The target is a sulfurtransferase from Actinomycetes.

Target sequence: MSRRVLTTAAELRDLLGSDRPPAVLDVRWALGDPHGRDHYADGHIPGAVYVDLDTELAAPPSPRDGRHPLPDPDTFRSAVRRWGVREGQAVVVHDDLGNTAAARAWWLLRYAGLTDVTLLDGALGAWRAAGLPLETGIPAAPAPGDVVLRAGALPVTDADGAAELAADGL

Starting nanobody (VHH), numbered sequentially along the chain: QVQLVETGGGLVQAGGSLRLSCATSGFTSNVVVSGWYRQAPGKERELVASIFVDGSIMYADSVKGRFTISRDNAKNTISLEMNSLKPDDTAVYYCNIERVTEYLEVNWGQGTQVTVSS

Everything said here about structures and binding comes from computational prediction rather than measurement.

The first design makes the substitution F52L in the nanobody's CDR2, where the phenylalanine packs against target A103, R104 and W107. This is predicted to be deleterious, so the starting sequence remains the incumbent, the best design so far. The variant has no reliable pose. Leucine probably cannot replace the broad, flat surface that the ring offers this target helix.

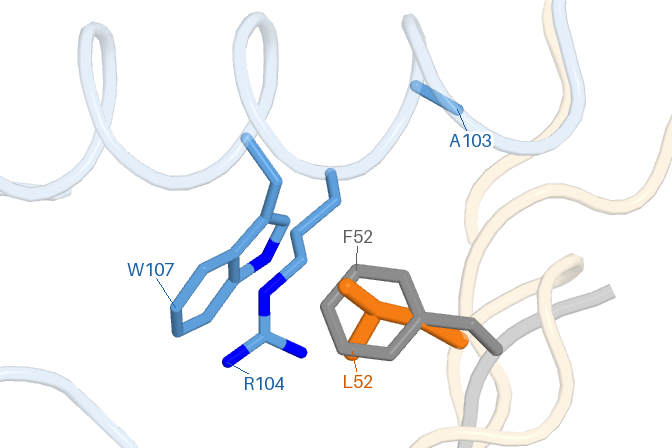
F52L beside target A103, R104 and W107, with the old side chain in gray, the new one in orange and target residues in blue. In every panel, a dashed line is a polar contact in that particular model; the description keeps to bonds found in a majority of the models.

Next, F52W is combined with V100L, Y103Q and V106F in CDR3. Besides the F52 contacts, these affect V100 against target V5, L6 and W106, Y103 against target R4 and G161, and V106 along target P155 to T157. The design comes out far behind in the prediction and cannot be placed with confidence. Enlarging several packed side chains may crowd the interface, though no single culprit can be identified.

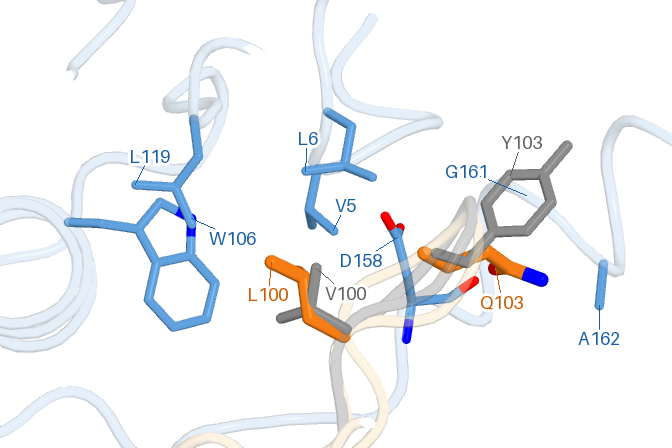
Y103Q and V100L overlaid on the incumbent's pose, near target V5, L6, W106, D158 and G161.

N30G in CDR1 comes with D54F and M58L in CDR2 and E102R in CDR3. N30 has no steady contact, D54 grazes target T100, M58 packs on target L70, R104, W107 and L108, and E102 pairs its backbone with that of target V5. The predicted effect is strongly negative, with no dependable pose. Branched leucine may fit poorly where flexible methionine lies, but the other substitutions could equally be responsible.

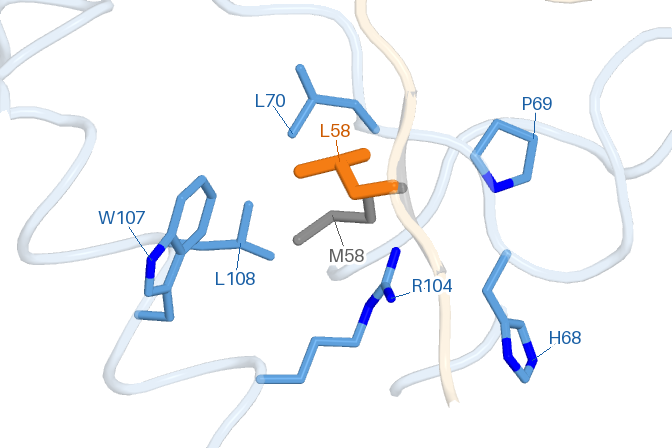
M58L overlaid on the incumbent's pose, among target L70, R104, W107 and L108.

E102D and Y103F alter the CDR3 residues that meet target V5 through the backbone and target R4 and G161 through packing. The pair underperforms badly in silico. No credible complex emerges, and the original contacts do not explain why such conservative substitutions cost so much.

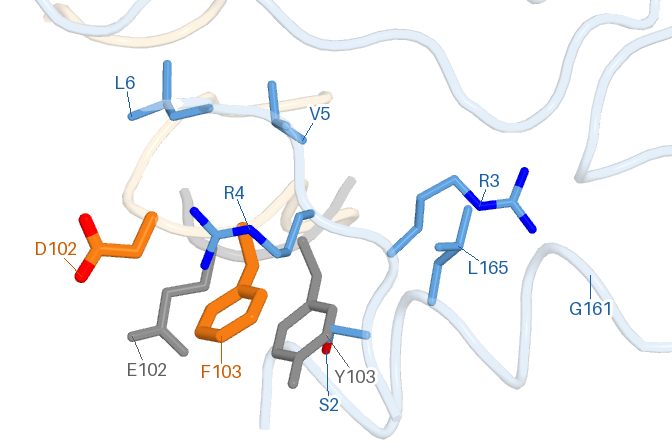
Y103F and E102D near target R4, V5 and G161.

The following design carries V32L in CDR1, D54E and Y59R in CDR2, and E102Y. V32 packs on target A103, D54 and Y59 brush target T100 and L70 respectively, and E102 has its backbone bond to target V5. The set is predicted to be beneficial and becomes the incumbent. L32 reaches target W106 as well as A103, and R59 hydrogen-bonds to the backbone of target R64. E54 remains peripheral, Y102 gives up the backbone bond, and binder V100 loses target W106. The longer reach of leucine and arginine plausibly helps, though neither is tested alone here.

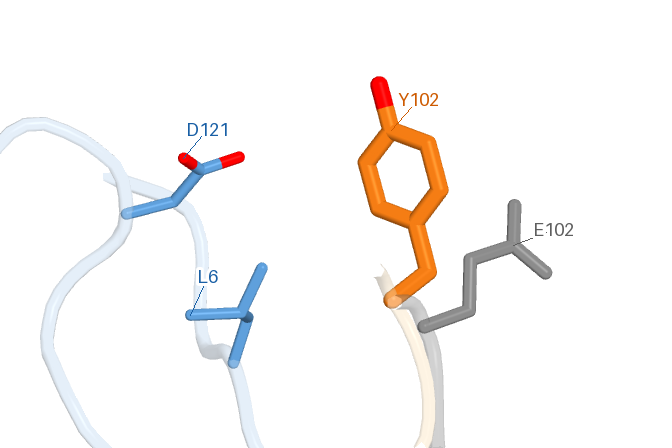
E102Y with target L6 and D121.

On this background, Y102I and L104F change CDR3. Y102 only skims target R4 to L6, while L104 packs on target V5 and W106 and hydrogen-bonds to target D158. The prediction puts the design far behind. Yet I102 restores the backbone bond to target V5, and F104 spreads onto target R110, P155 and V156. Binder Y103 loses target D158, but the contacts hardly explain the drop: touching more of the target need not mean a better design.

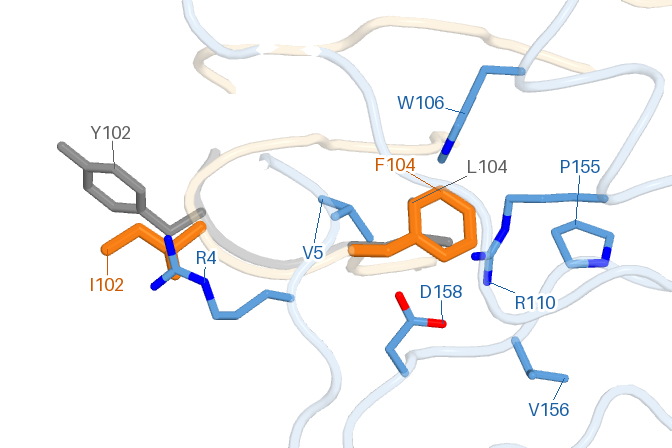
L104F and Y102I among target R4, V5, W106, R110, P155 and V156.

S50M in CDR2 is tried with N96D, Y102D and Y103P in CDR3. S50 lightly touches target W107, N96 grazes target P155, Y102 skims the target's N-terminal segment, and Y103 packs on target D158, D160 and G161. The combination is predicted to be strongly deleterious and yields no trustworthy pose. Methionine may be too long for its site, or the new charges and proline may disturb CDR3.

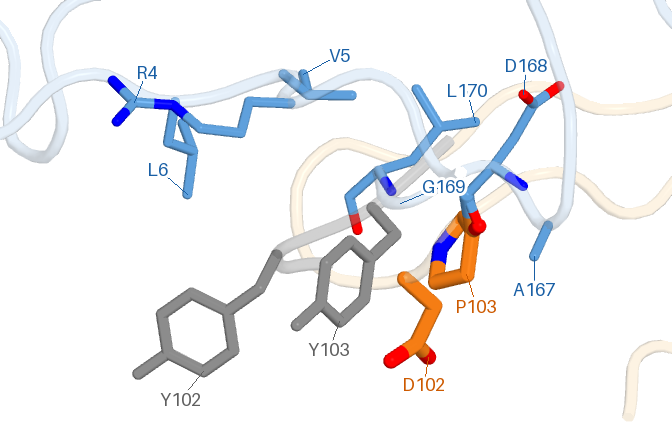
Y103P and Y102D near target R4, V5 and L6.

L32V and R59Y restore starting residues, alongside V100I and L104E. In the incumbent, L32 packs on target A103 and W106, R59 bonds to target R64, V100 touches target V5, and L104 contacts target V5, W106 and D158. This design underperforms by a wide margin in silico. I100 packs more widely and E104 forms a salt bridge with target R110, but V32 and Y59 make only glancing contact, and binder V106 loses its bond to target T157. The CDR3 gains apparently fail to cover the losses.

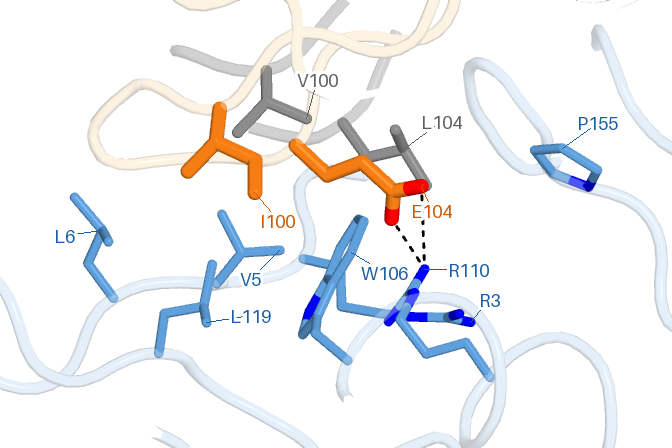
L104E and V100I with target R3, V5, L6, W106, R110 and L119.

S50P and Y103D replace the serine at the edge of target W107 and the tyrosine lying on target D158, D160 and G161. The predicted effect is positive, and both are carried forward. P50 packs on target W107, while D103 only brushes target S2 to V5. Elsewhere, binder E54 gains a salt bridge and S56 a hydrogen bond, both with target R104. Binder V100 regains target W106, although M58 leaves target W107 and L104 loses its bonds to target D158. Proline's compact nonpolar ring probably suits the tryptophan, but the credit belongs to the pair.

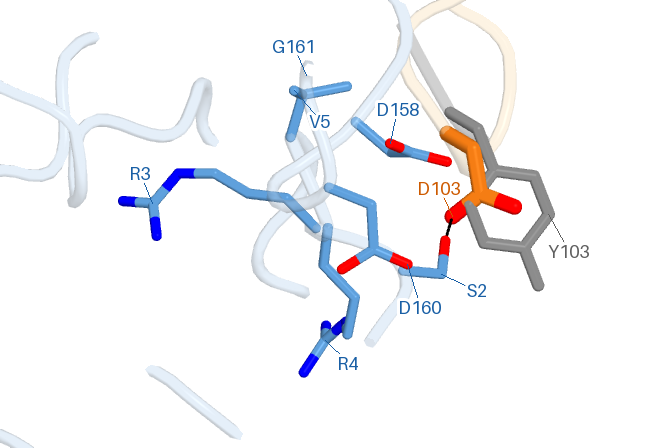
Y103D with target S2 to V5, D158, D160 and G161.

D103G then removes the side chain that brushes target S2 to V5. It outperforms the incumbent in silico and takes its place. G103 just grazes target V5 and no new contact appears. Glycine may let the loop turn more easily, or shedding a poorly paired charge may help.

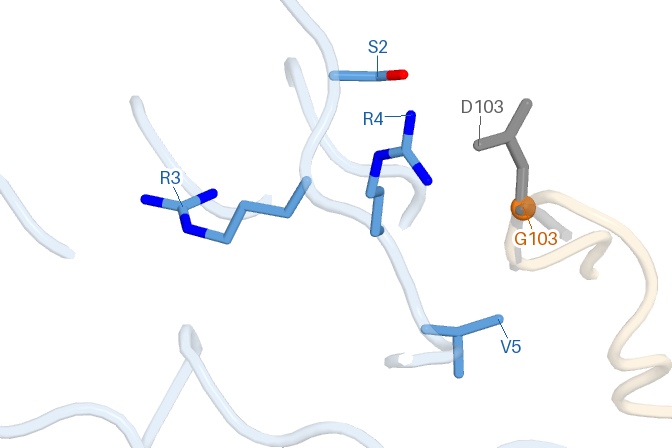
D103G beside target S2, R3, R4 and V5.

Another design combines S56N, I57T and R59Y in CDR2 with L104E. S56 packs on target H68 and bonds to target R104, I57 grazes target H68, R59 bonds to target R64, and L104 rests on target W106. It comes out far behind in the prediction, without a reliable pose. Disturbing CDR2's hydrogen bonds while putting a charge against a tryptophan could account for this.

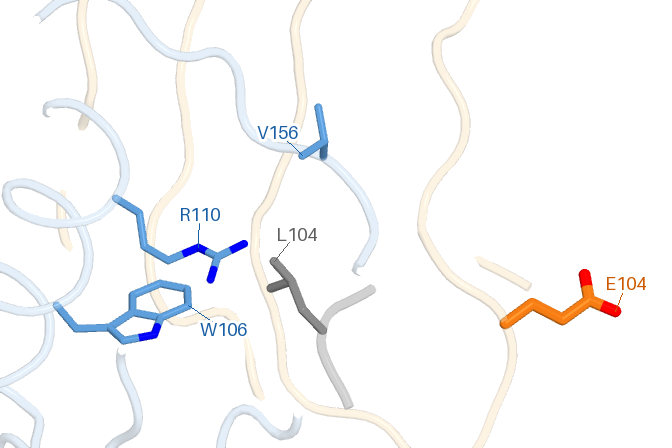
L104E overlaid on the incumbent's pose, near target W106, R110 and V156.

S56H and M58Q change neighbors in CDR2. S56 contacts target H68 and R104, and M58 nestles among target H68 to P71, R104 and L108. The predicted effect is strongly negative. H56 finds no steady partner. Q58 bonds to the backbone of target H68 and keeps target P69 and L70, but loses the rest. A polar amide is probably a poor filler for this largely nonpolar hollow, and the lost serine bond may add to the cost.

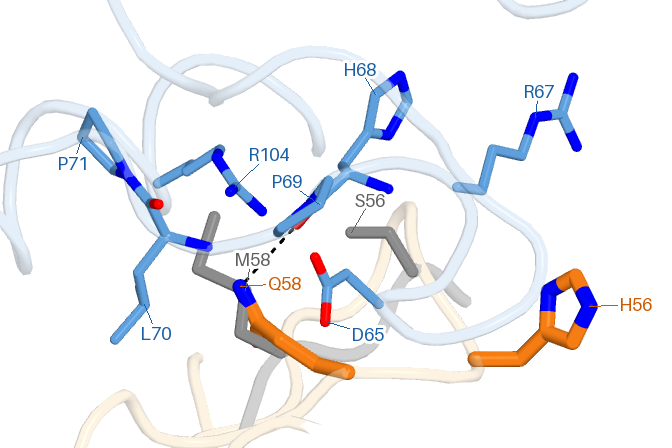
M58Q and S56H near target H68, P69, L70, P71 and R104.

P50A and N96D replace the proline on target W107 and the asparagine at the edge of target P155. Together they are predicted to be highly deleterious. A50 has no lasting contact, while D96 still only grazes target P155. Alanine seems too small to reach the tryptophan, though a poorly solvated charge at binder position 96 may also matter.

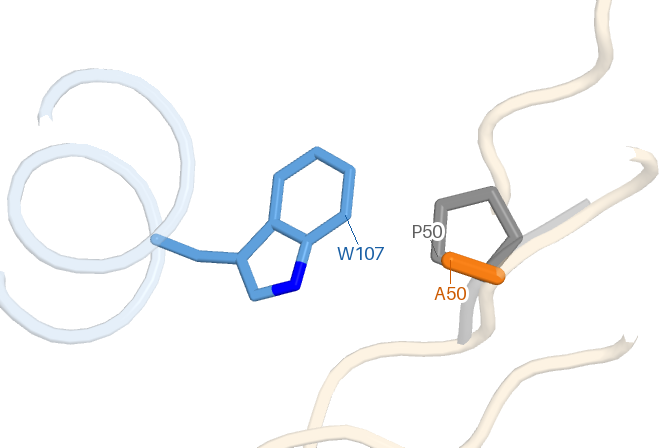
P50A next to target W107.

P50H changes that same contact with target W107 on its own. The design falls far behind in the prediction and has no dependable pose. Histidine is probably too bulky and polar here. With serine and alanine making little contact, and methionine appearing in an unsuccessful combination, proline looks like the closest fit among those tried.

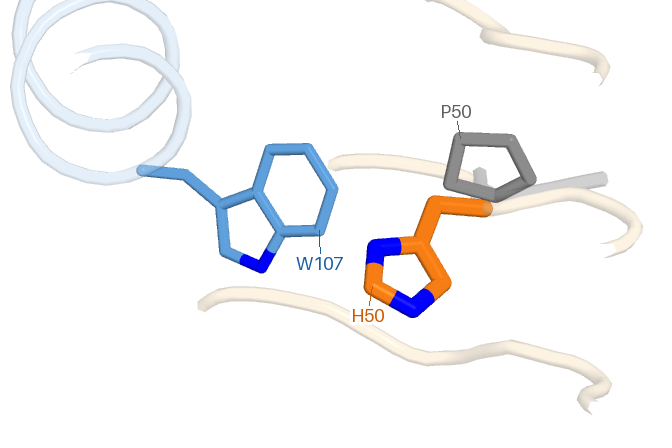
P50H next to target W107.

E98D shortens a CDR3 side chain that hydrogen-bonds to target W107 and packs on target P155. It underperforms heavily in silico. D98 loses both interactions and lies against target W106 instead. Since the charge is unchanged, reach is the likely issue: glutamate's extra methylene brings the carboxylate within bonding distance of the tryptophan.

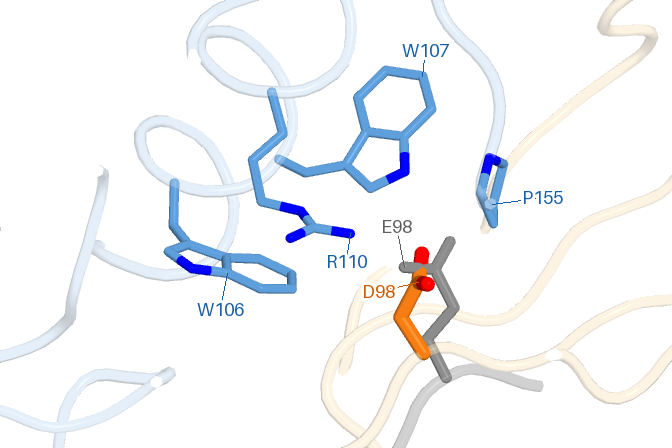
E98D among target W106, W107, R110 and P155.

R59Y, now alone, replaces the arginine bonded to the backbone of target R64. The substitution is predicted to be strongly deleterious. Y59 merely brushes target L70, and renewed packing of binder M58 on target W107 does not compensate. This suggests that arginine's long hydrogen-bond donor matters, and that it contributed to the gain when it was introduced.

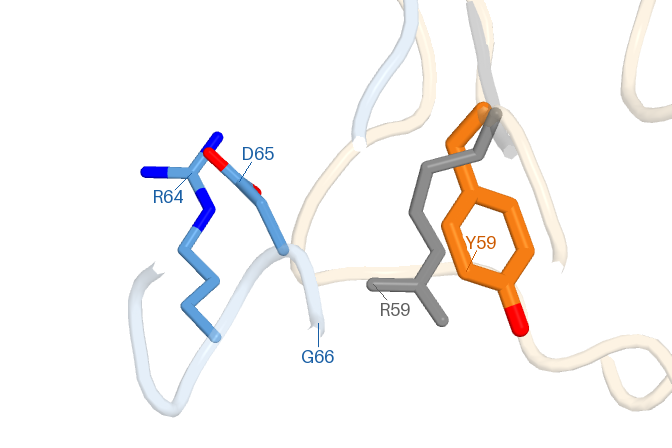
R59Y beside target R64, D65 and G66.

V33I in CDR1 and F52W come with T101R and Y102R in CDR3. V33 packs on target W107 and F52 on target R104 and W107, while T101 grazes target L6 and Y102 has no steady contact. The prediction places this design far behind, with no credible complex. Larger residues may overfill the space around target W107, and the arginines may be repelled by the target's basic N-terminal segment.

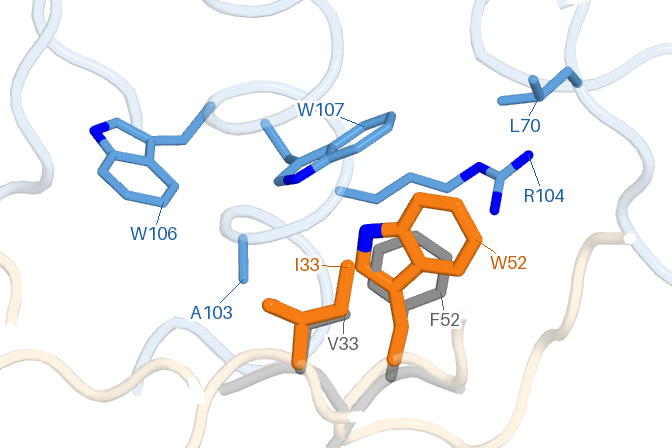
F52W and V33I around target A103, R104, W106 and W107.

F52L is tested on the present incumbent, where the ring packs on target R104 and W107. The predicted effect is strongly negative. L52 still touches both, but the surroundings loosen: binder L32 loses target A103, S56 loses its bond to target R104, and M58 loses target L108, despite some gains elsewhere. Phenylalanine therefore seems to help seat its neighbors as well.

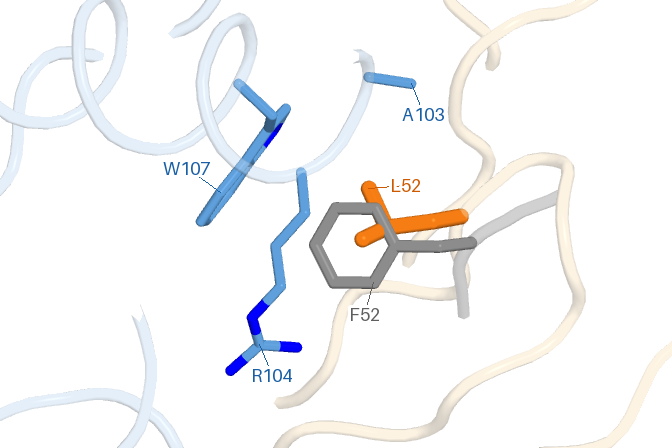
F52L with target A103, R104 and W107.

The best design overall carries V32L, S50P, D54E, Y59R, E102Y and Y103G. It comes out far ahead of the start in the prediction, with a confidently modelled interface.

Final sequence: QVQLVETGGGLVQAGGSLRLSCATSGFTSNVLVSGWYRQAPGKERELVAPIFVEGSIMRADSVKGRFTISRDNAKNTISLEMNSLKPDDTAVYYCNIERVTYGLEVNWGQGTQVTVSS

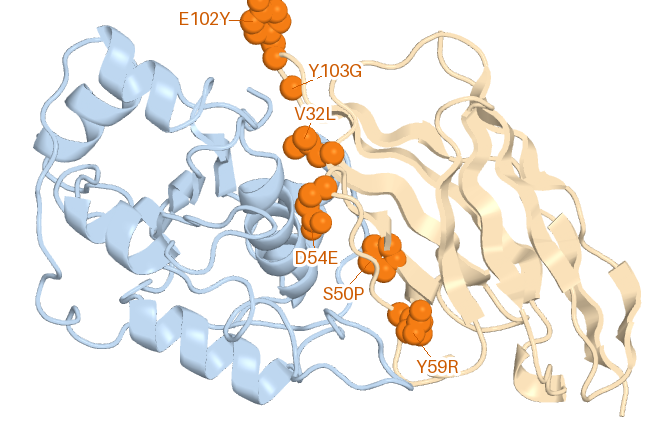
The final complex, with the target in pale blue, the nanobody in pale orange and side chains that differ from the start as orange spheres.

The predictions favor a binder that closely covers the target's helical face from T100 to Y111, especially W107. Binder V33, L47, P50 and F52 surround that tryptophan with nonpolar surface, and E98 supplies a hydrogen bond. Binder L32, V100 and L104 cover target W106, while Y37, V106 and W108 rest on target P155. On the CDR2 side, flexible M58 fills the hollow by target L70, E54 and S56 engage target R104, and R59 reaches the backbone of target R64.

Single substitutions give the firmest support, favoring phenylalanine at binder position 52, glutamate at 98, arginine at 59, proline over histidine at 50 and glycine over aspartate at 103. The other preferences rest on contacts or grouped substitutions. The predictions argue against bulky polar residues at binder position 50, trading the ring at 52 for leucine and shortening the acid at 98. Less certainly, they also disfavor polar replacements at 58 and 104, and extra CDR3 contacts are no guarantee of a predicted gain.